Q: The target is a PB1 domain-containing protein from Umbelopsis.

Target sequence: MLTTYLAKNGSKDVRLLLHSPQAEHWPALLGRLQRKFNDDSIHSLKYLDADGNYSIIADSEDLMVAVESITSSRAELLCWTMRYGESI

Starting minibinder: SRPTIRELFEILRRRILRRTGRPKAEVIESALALFASRLRLYRKRIERGEAEEGEEVIERILRESEDFAEEIERRAA

This is the structural model for those sequences.
């Protein structure tokens, strides 16, 4: 399954398109985002769940939950970076 | 007899302070956000019959949130 990550970091955004097995490996996704944004202060992601609460992706289990919660026919996850020294 | 979410937040805050000393407020806020996020997921799974209530799971989520705070603090300049 193909999943699109619409990741936002301040005024910048990045679109990543990944197959499922790669999307289940948080360290690899985190590293790709850090490189894409040239920002190694990124430590996690947040996304808005179906109940309107921000949920955090900080490990592979969190990532799997986030991907499984996608109900869009486009299989898209809108998320925001969380960086050192930034509150949510 | 179960702790409220407010009591769990206070427990987590005290445990972070014990492990890391006096971290910046944003470190504590990030750990509390992670804890709340994982606790909500756990409670939803219980509501859907996909998980059972257990203090072990709460303790694990607390420890994971403490570890997260320590990692953020260690990486901060």

All structures and binding outcomes here are computed predictions, not measurements.

How does the binder fare with R38N/F68W?

A: It is a far poorer predicted binder, with no reliable placement on the target. In the parent sequence, R38 on helix 2 forms salt bridges with target D59 and D62, while F68 on helix 3 rests against target H43, S44 and A58. Asparagine gives up the charge and tryptophan adds bulk, so either could be responsible.

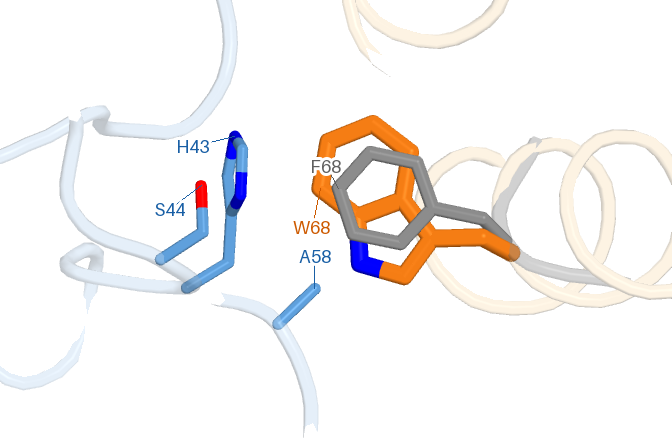
F68W is overlaid on the parent's pose, with the old side chain gray, the new one orange, and target H43, S44 and A58 blue. Only one of the repeated predictions is pictured each time, with dashes for its possible hydrogen bonds; the discussion ignores those that don't recur across predictions.

Q: What about S30M/S37I, both on helix 2?

A: This candidate ranks far lower, and its pose is uncertain. The parent's S30 only grazes the target, but S37 sits against target S55 and I56 and hydrogen-bonds to the I56 backbone. Isoleucine has no hydroxyl to offer, and either larger side chain might crowd the interface.

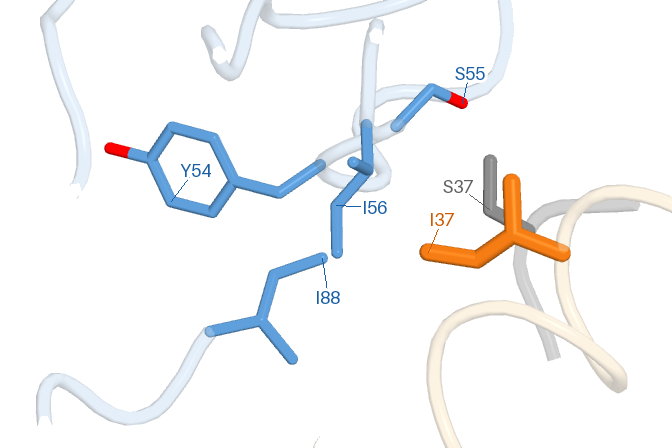
S37I is shown with target Y54, S55, I56 and I88.

Q: What does E26N/F68Q do?

A: Predicted binding is essentially unchanged, so the parent sequence stays. Binder E26 lies against target G85 and F68 against the target's H43 patch, whereas their replacements only brush those sites. Contact with target I88 also passes from binder A33 to E29. Neither original side chain seems essential.

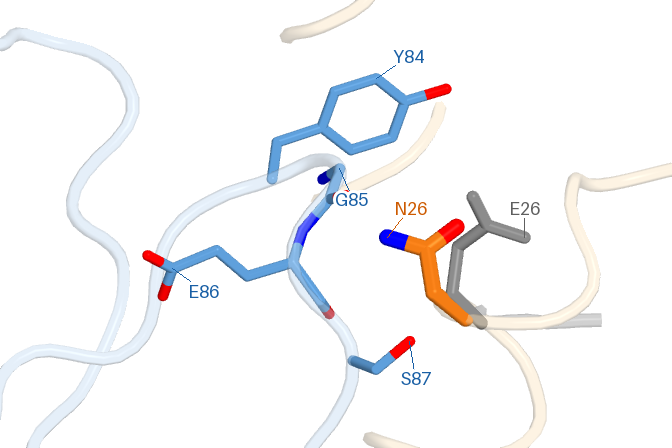
E26N appears beside target Y84, G85, E86 and S87.

Q: And L34D/I72T?

A: By the model, it is much less likely to bind, and no dependable pose emerges. The parent's L34 on helix 2 covers target I56, and I72 on helix 3 meets target H43 and Y84. Both substitutions make hydrophobic contacts more polar, and burying aspartate's charge could be costly.

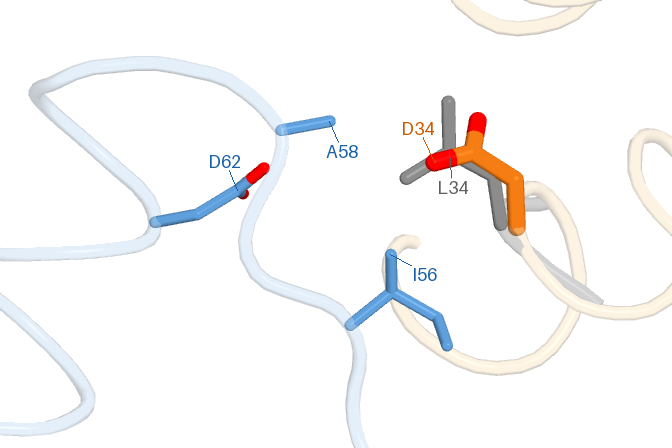
L34D is overlaid on the parent's pose near target I56, A58 and D62.

Q: How does I72F/R75A, on helix 3, compare?

A: Predicted binding is sharply reduced, leaving the arrangement unclear. Phenylalanine may be too bulky for the place I72 occupies against target H43 and Y84. Binder R75 has no consistent contact in this parent, though its removal could still contribute.

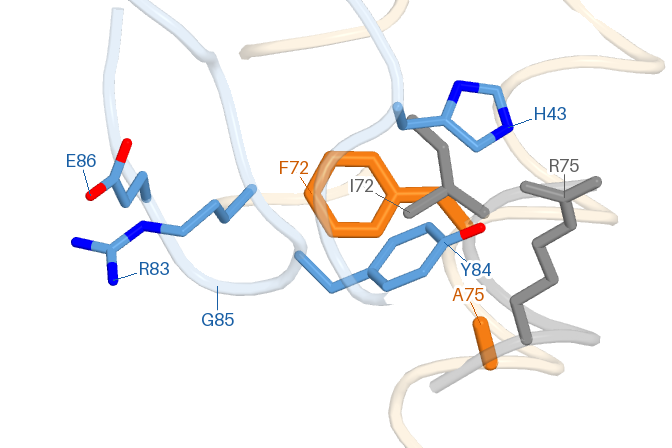
I72F/R75A is shown with target H43 and R83 through E86.

Q: What happens with R38Y/R75M?

A: It ranks far below the parent sequence and cannot be placed reliably. Tyrosine cannot reproduce R38's salt bridges to target D59 and D62. That is a plausible cause, although the binder also loses a second positive charge at position 75.

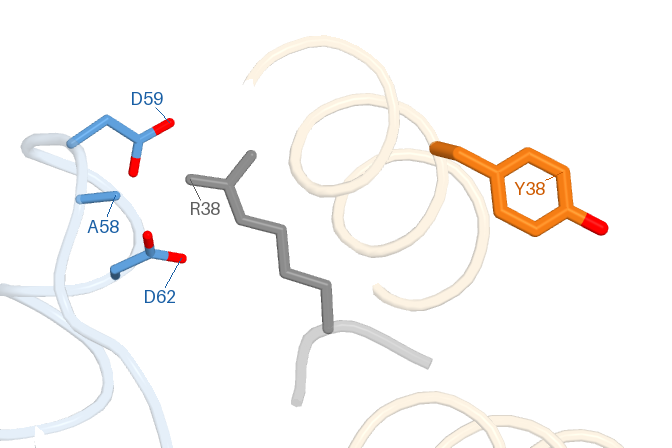
R38Y is overlaid on the parent's pose near target A58, D59 and D62.

Q: And with L34R/R40F?

A: The result is a much poorer predicted binder with no settled pose. L34R puts a charge where leucine meets target I56. R40F removes a helix 2 arginine that leans on target N53 and hydrogen-bonds to the backbone of target Y54, a bond phenylalanine's ring cannot make.

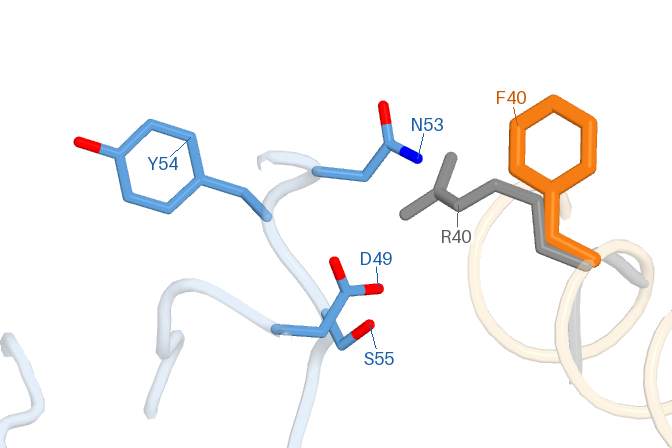
R40F is overlaid on the parent's pose near target D49, N53, Y54 and S55.

Q: What does I72L do alone?

A: Predicted binding is improved, and this becomes the parent sequence. Leucine touches the same target residues, H43 and Y84, and its different branching may fit them more comfortably. The contacts themselves do not explain the gain: binder A33 even loses target I88, and binder K44 its salt bridge to target D49.

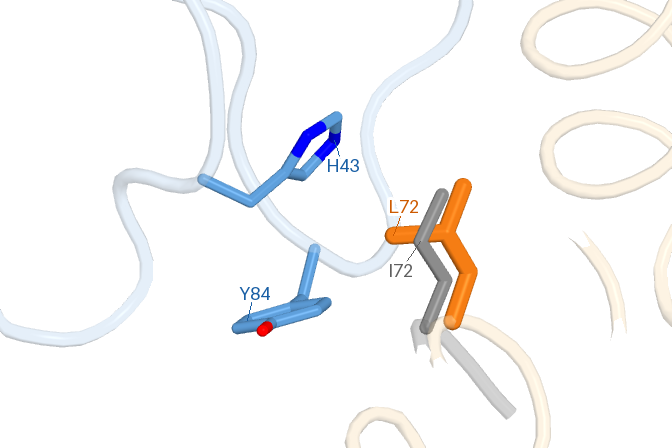
I72L is shown with target H43 and Y84.

Q: What about L72M at the same position?

A: It ranks far lower, so leucine stays. Methionine still lies against target H43 and Y84, and binder A33 regains target I88, so lost contacts do not account for the drop. Perhaps the more flexible side chain fills this site less snugly.

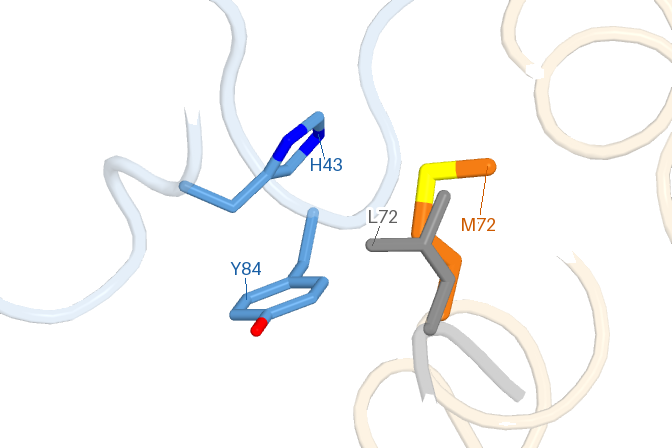
L72M appears beside target H43 and Y84.

Q: How does L41R/A76L fare?

A: It ranks about level with the parent sequence and is not kept. On helix 2, R41 retains leucine's contact with target V65 and adds a salt bridge to target D62. On helix 3, L76 rests on target Y84, which alanine only skims. These extra contacts bring no evident net benefit.

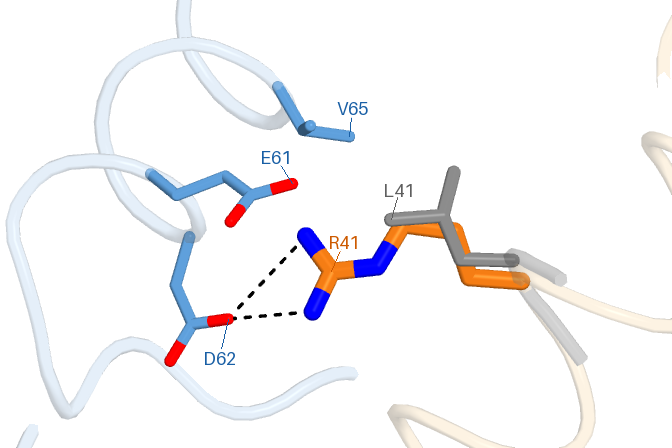
L41R is shown with target E61, D62 and V65.

Q: And K44R/E73Q?

A: This is a better predicted binder, and both substitutions join I72L in the parent sequence. On helix 2, K44 pairs only with target D51, whereas arginine's broader charged group bridges both D49 and D51. Position 73 on helix 3 makes no lasting contact either way, but removing its negative charge might also help against an acidic surface.

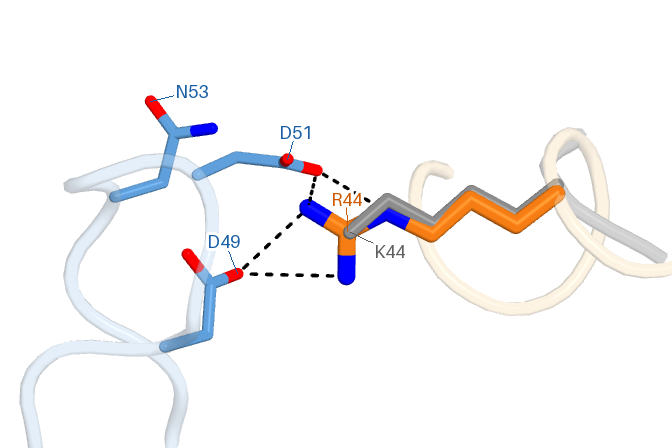
K44R is shown with target D49, D51 and N53.

Q: What comes of L34Y/R75K?

A: Predicted binding falls steeply, and the pose becomes unreliable. Tyrosine may be too large for leucine's place on target I56. Binder R75 now lies against target Y84 in the parent, and lysine lacks the flat guanidinium group that suits an aromatic neighbor.

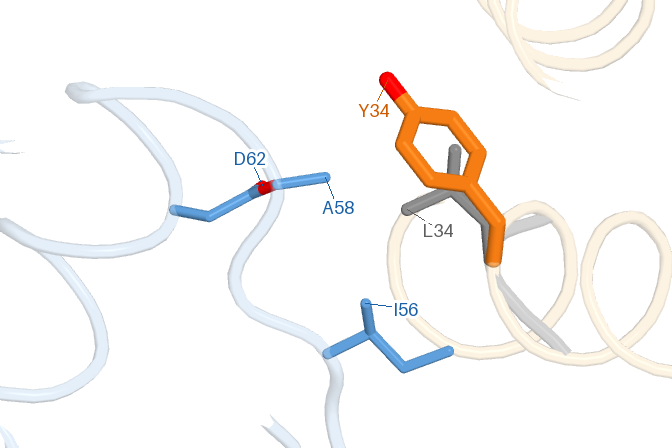
L34Y is overlaid on the parent's pose near target I56, A58 and D62.

Q: What does R38V do by itself?

A: The model finds it far less likely to bind and gives no trustworthy pose. Short, uncharged valine cannot pair with target D59 and D62. This isolates position 38, and together with the asparagine and tyrosine candidates it suggests that those salt bridges matter greatly.

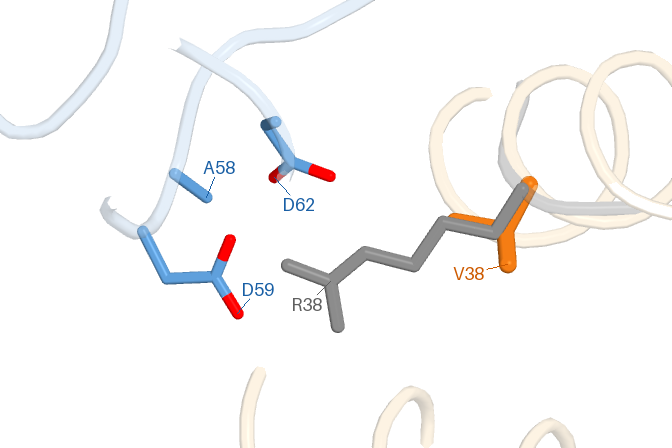
R38V is overlaid on the parent's pose near target A58, D59 and D62.

Q: How about E71L/R75F?

A: It ranks much lower, with no clear binding arrangement. On the parent's helix 3, E71 grazes target Y84 while R75 contacts it more fully. Two hydrophobic replacements may suit this patch poorly, but their effects cannot be separated.

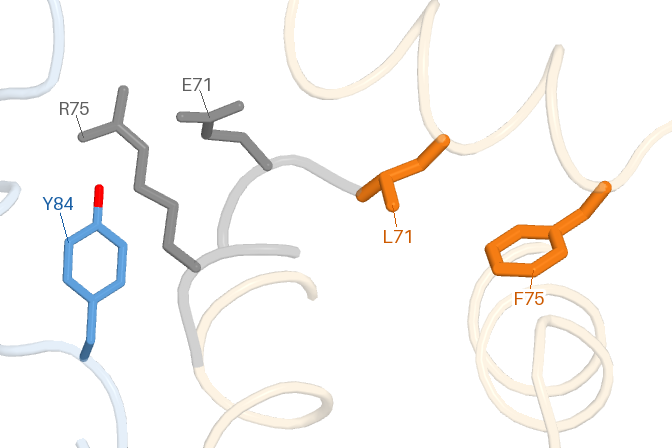
E71L/R75F is overlaid on the parent's pose near target Y84.

Q: And L34E/R40Q?

A: This candidate is a far poorer predicted binder, and its placement is doubtful. Glutamate brings a charge to leucine's hydrophobic contact with target I56. Glutamine is shorter than R40 and may miss its hydrogen bonds to the target's S55 and Y54 backbone.

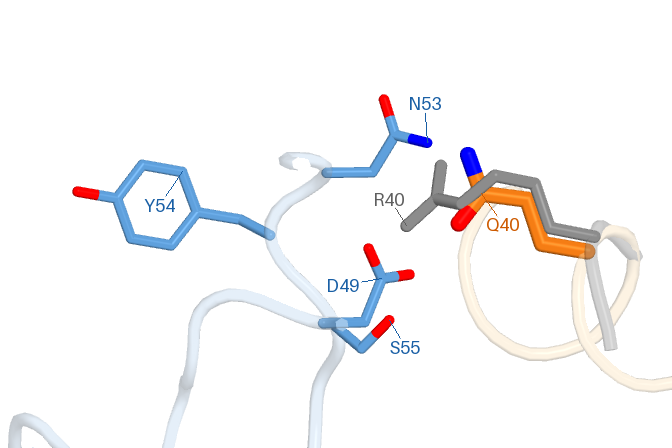
R40Q is overlaid on the parent's pose near target D49, N53, Y54 and S55.

Q: What is the effect of S30R?

A: Predicted binding is greatly reduced, and no convincing pose remains. The parent's small serine lightly touches target I56, M82, E86 and I88. Arginine may simply be too long for that space, despite the nearby glutamate.

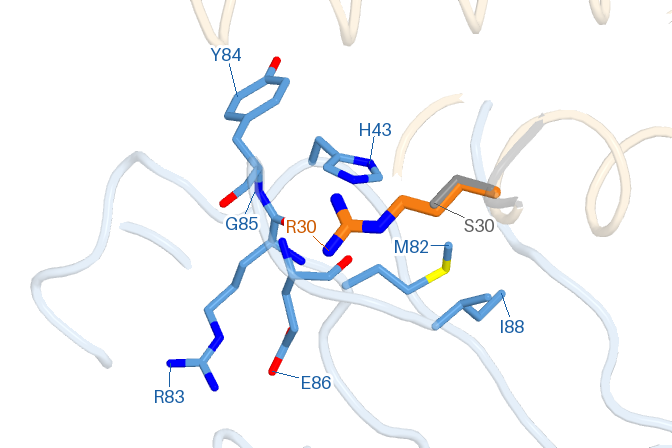
S30R is shown with target residues including H43, M82, E86 and I88.

Q: What about S30N/R48A?

A: It ranks higher, and both substitutions are carried forward. Where serine makes only glancing contacts, N30 hydrogen-bonds to the backbone of target E86, suggesting that a modest polar extension fits. Binder position 48 on helix 2 has no persistent contact before or after, but its share of the gain is unknown. Binder R75 also gains a hydrogen bond to target Y84.

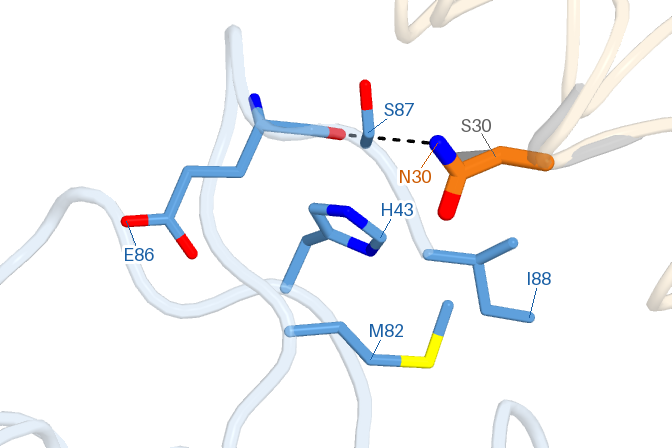
S30N is shown with target H43, M82, E86, S87 and I88.

Q: How does R45A compare?

A: Binding is much less likely by the model, which cannot place this candidate with confidence. In the parent sequence, R45 on helix 2 forms a salt bridge with target E61. Alanine has neither the reach nor the charge, so that pairing appears important.

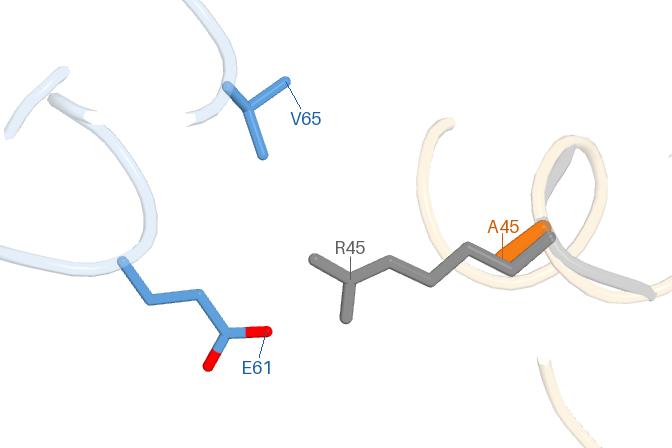
R45A is overlaid on the parent's pose near target E61 and V65.

Q: And A33M/R40A?

A: It ranks far lower and lacks a dependable pose. On helix 2, methionine may crowd the spot where A33 meets target I88. R40A removes a side chain that now pairs with target D49, besides engaging the target's N53 and Y54 backbone. Either change could explain the drop.

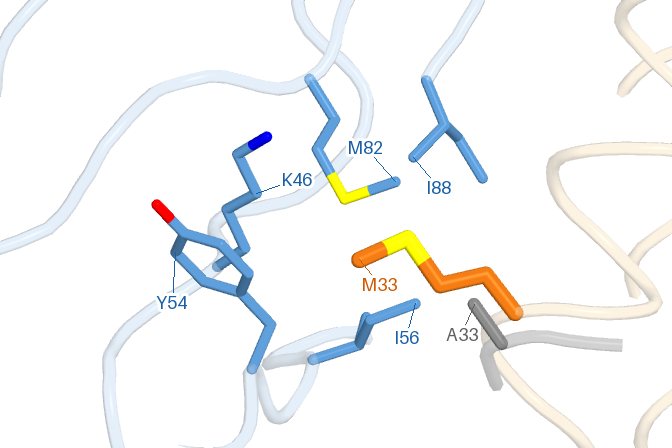
A33M is shown with target K46, Y54, I56, M82 and I88.

Q: Which design ranks highest overall?

A: The one carrying S30N/K44R/R48A/I72L/E73Q, a far better predicted binder than the start, with a confidently modelled interface.

Its sequence is: SRPTIRELFEILRRRILRRTGRPKAEVIENALALFASRLRLYRRRIEAGEAEEGEEVIERILRESEDFAEELQRRAA

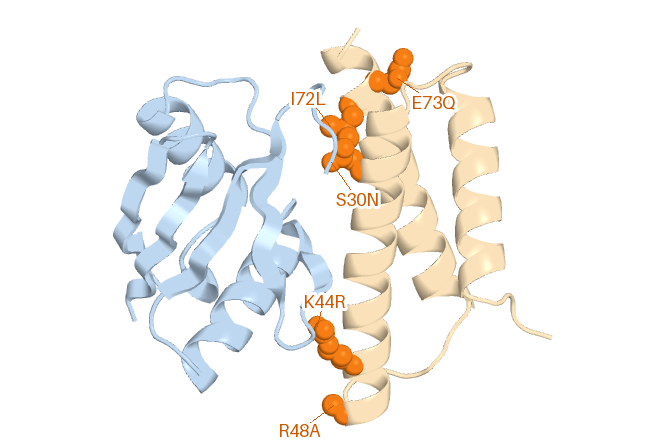
The whole complex shows the target in pale blue and the binder in pale orange, with side chains that differ from the start as orange spheres.

Q: What does this target want from a binder?

A: The predictions favor arginines along helix 2 facing the target's acidic residues: binder R38 with D59 and D62, R40 with D49, R44 with D49 and D51, and R45 with E61. Single substitutions support R38 and R45, while the evidence for R40 and R44 comes from paired changes. Another arginine at 41, tried alongside A76L, brings no clear gain.

They also favor compact polar side chains that reach the target's backbone, binder N30 to E86 and S37 to I56, and closely fitted hydrophobic ones: binder A33 on target I88, L34 on target I56, and L72 on target H43 and Y84. At 72, leucine outranks both isoleucine and methionine. Nearby, binder R75 also engages target Y84, whereas binder positions 26 and 68 tolerate neutral polar replacements.

The clearest things to avoid are removing the charge at 38 or 45, arginine at 30 and methionine at 72. Less certainly, because those changes come in pairs, the predictions also disfavor charged or aromatic residues at 34, extra bulk at 33 or 37, and replacing R40 or R75.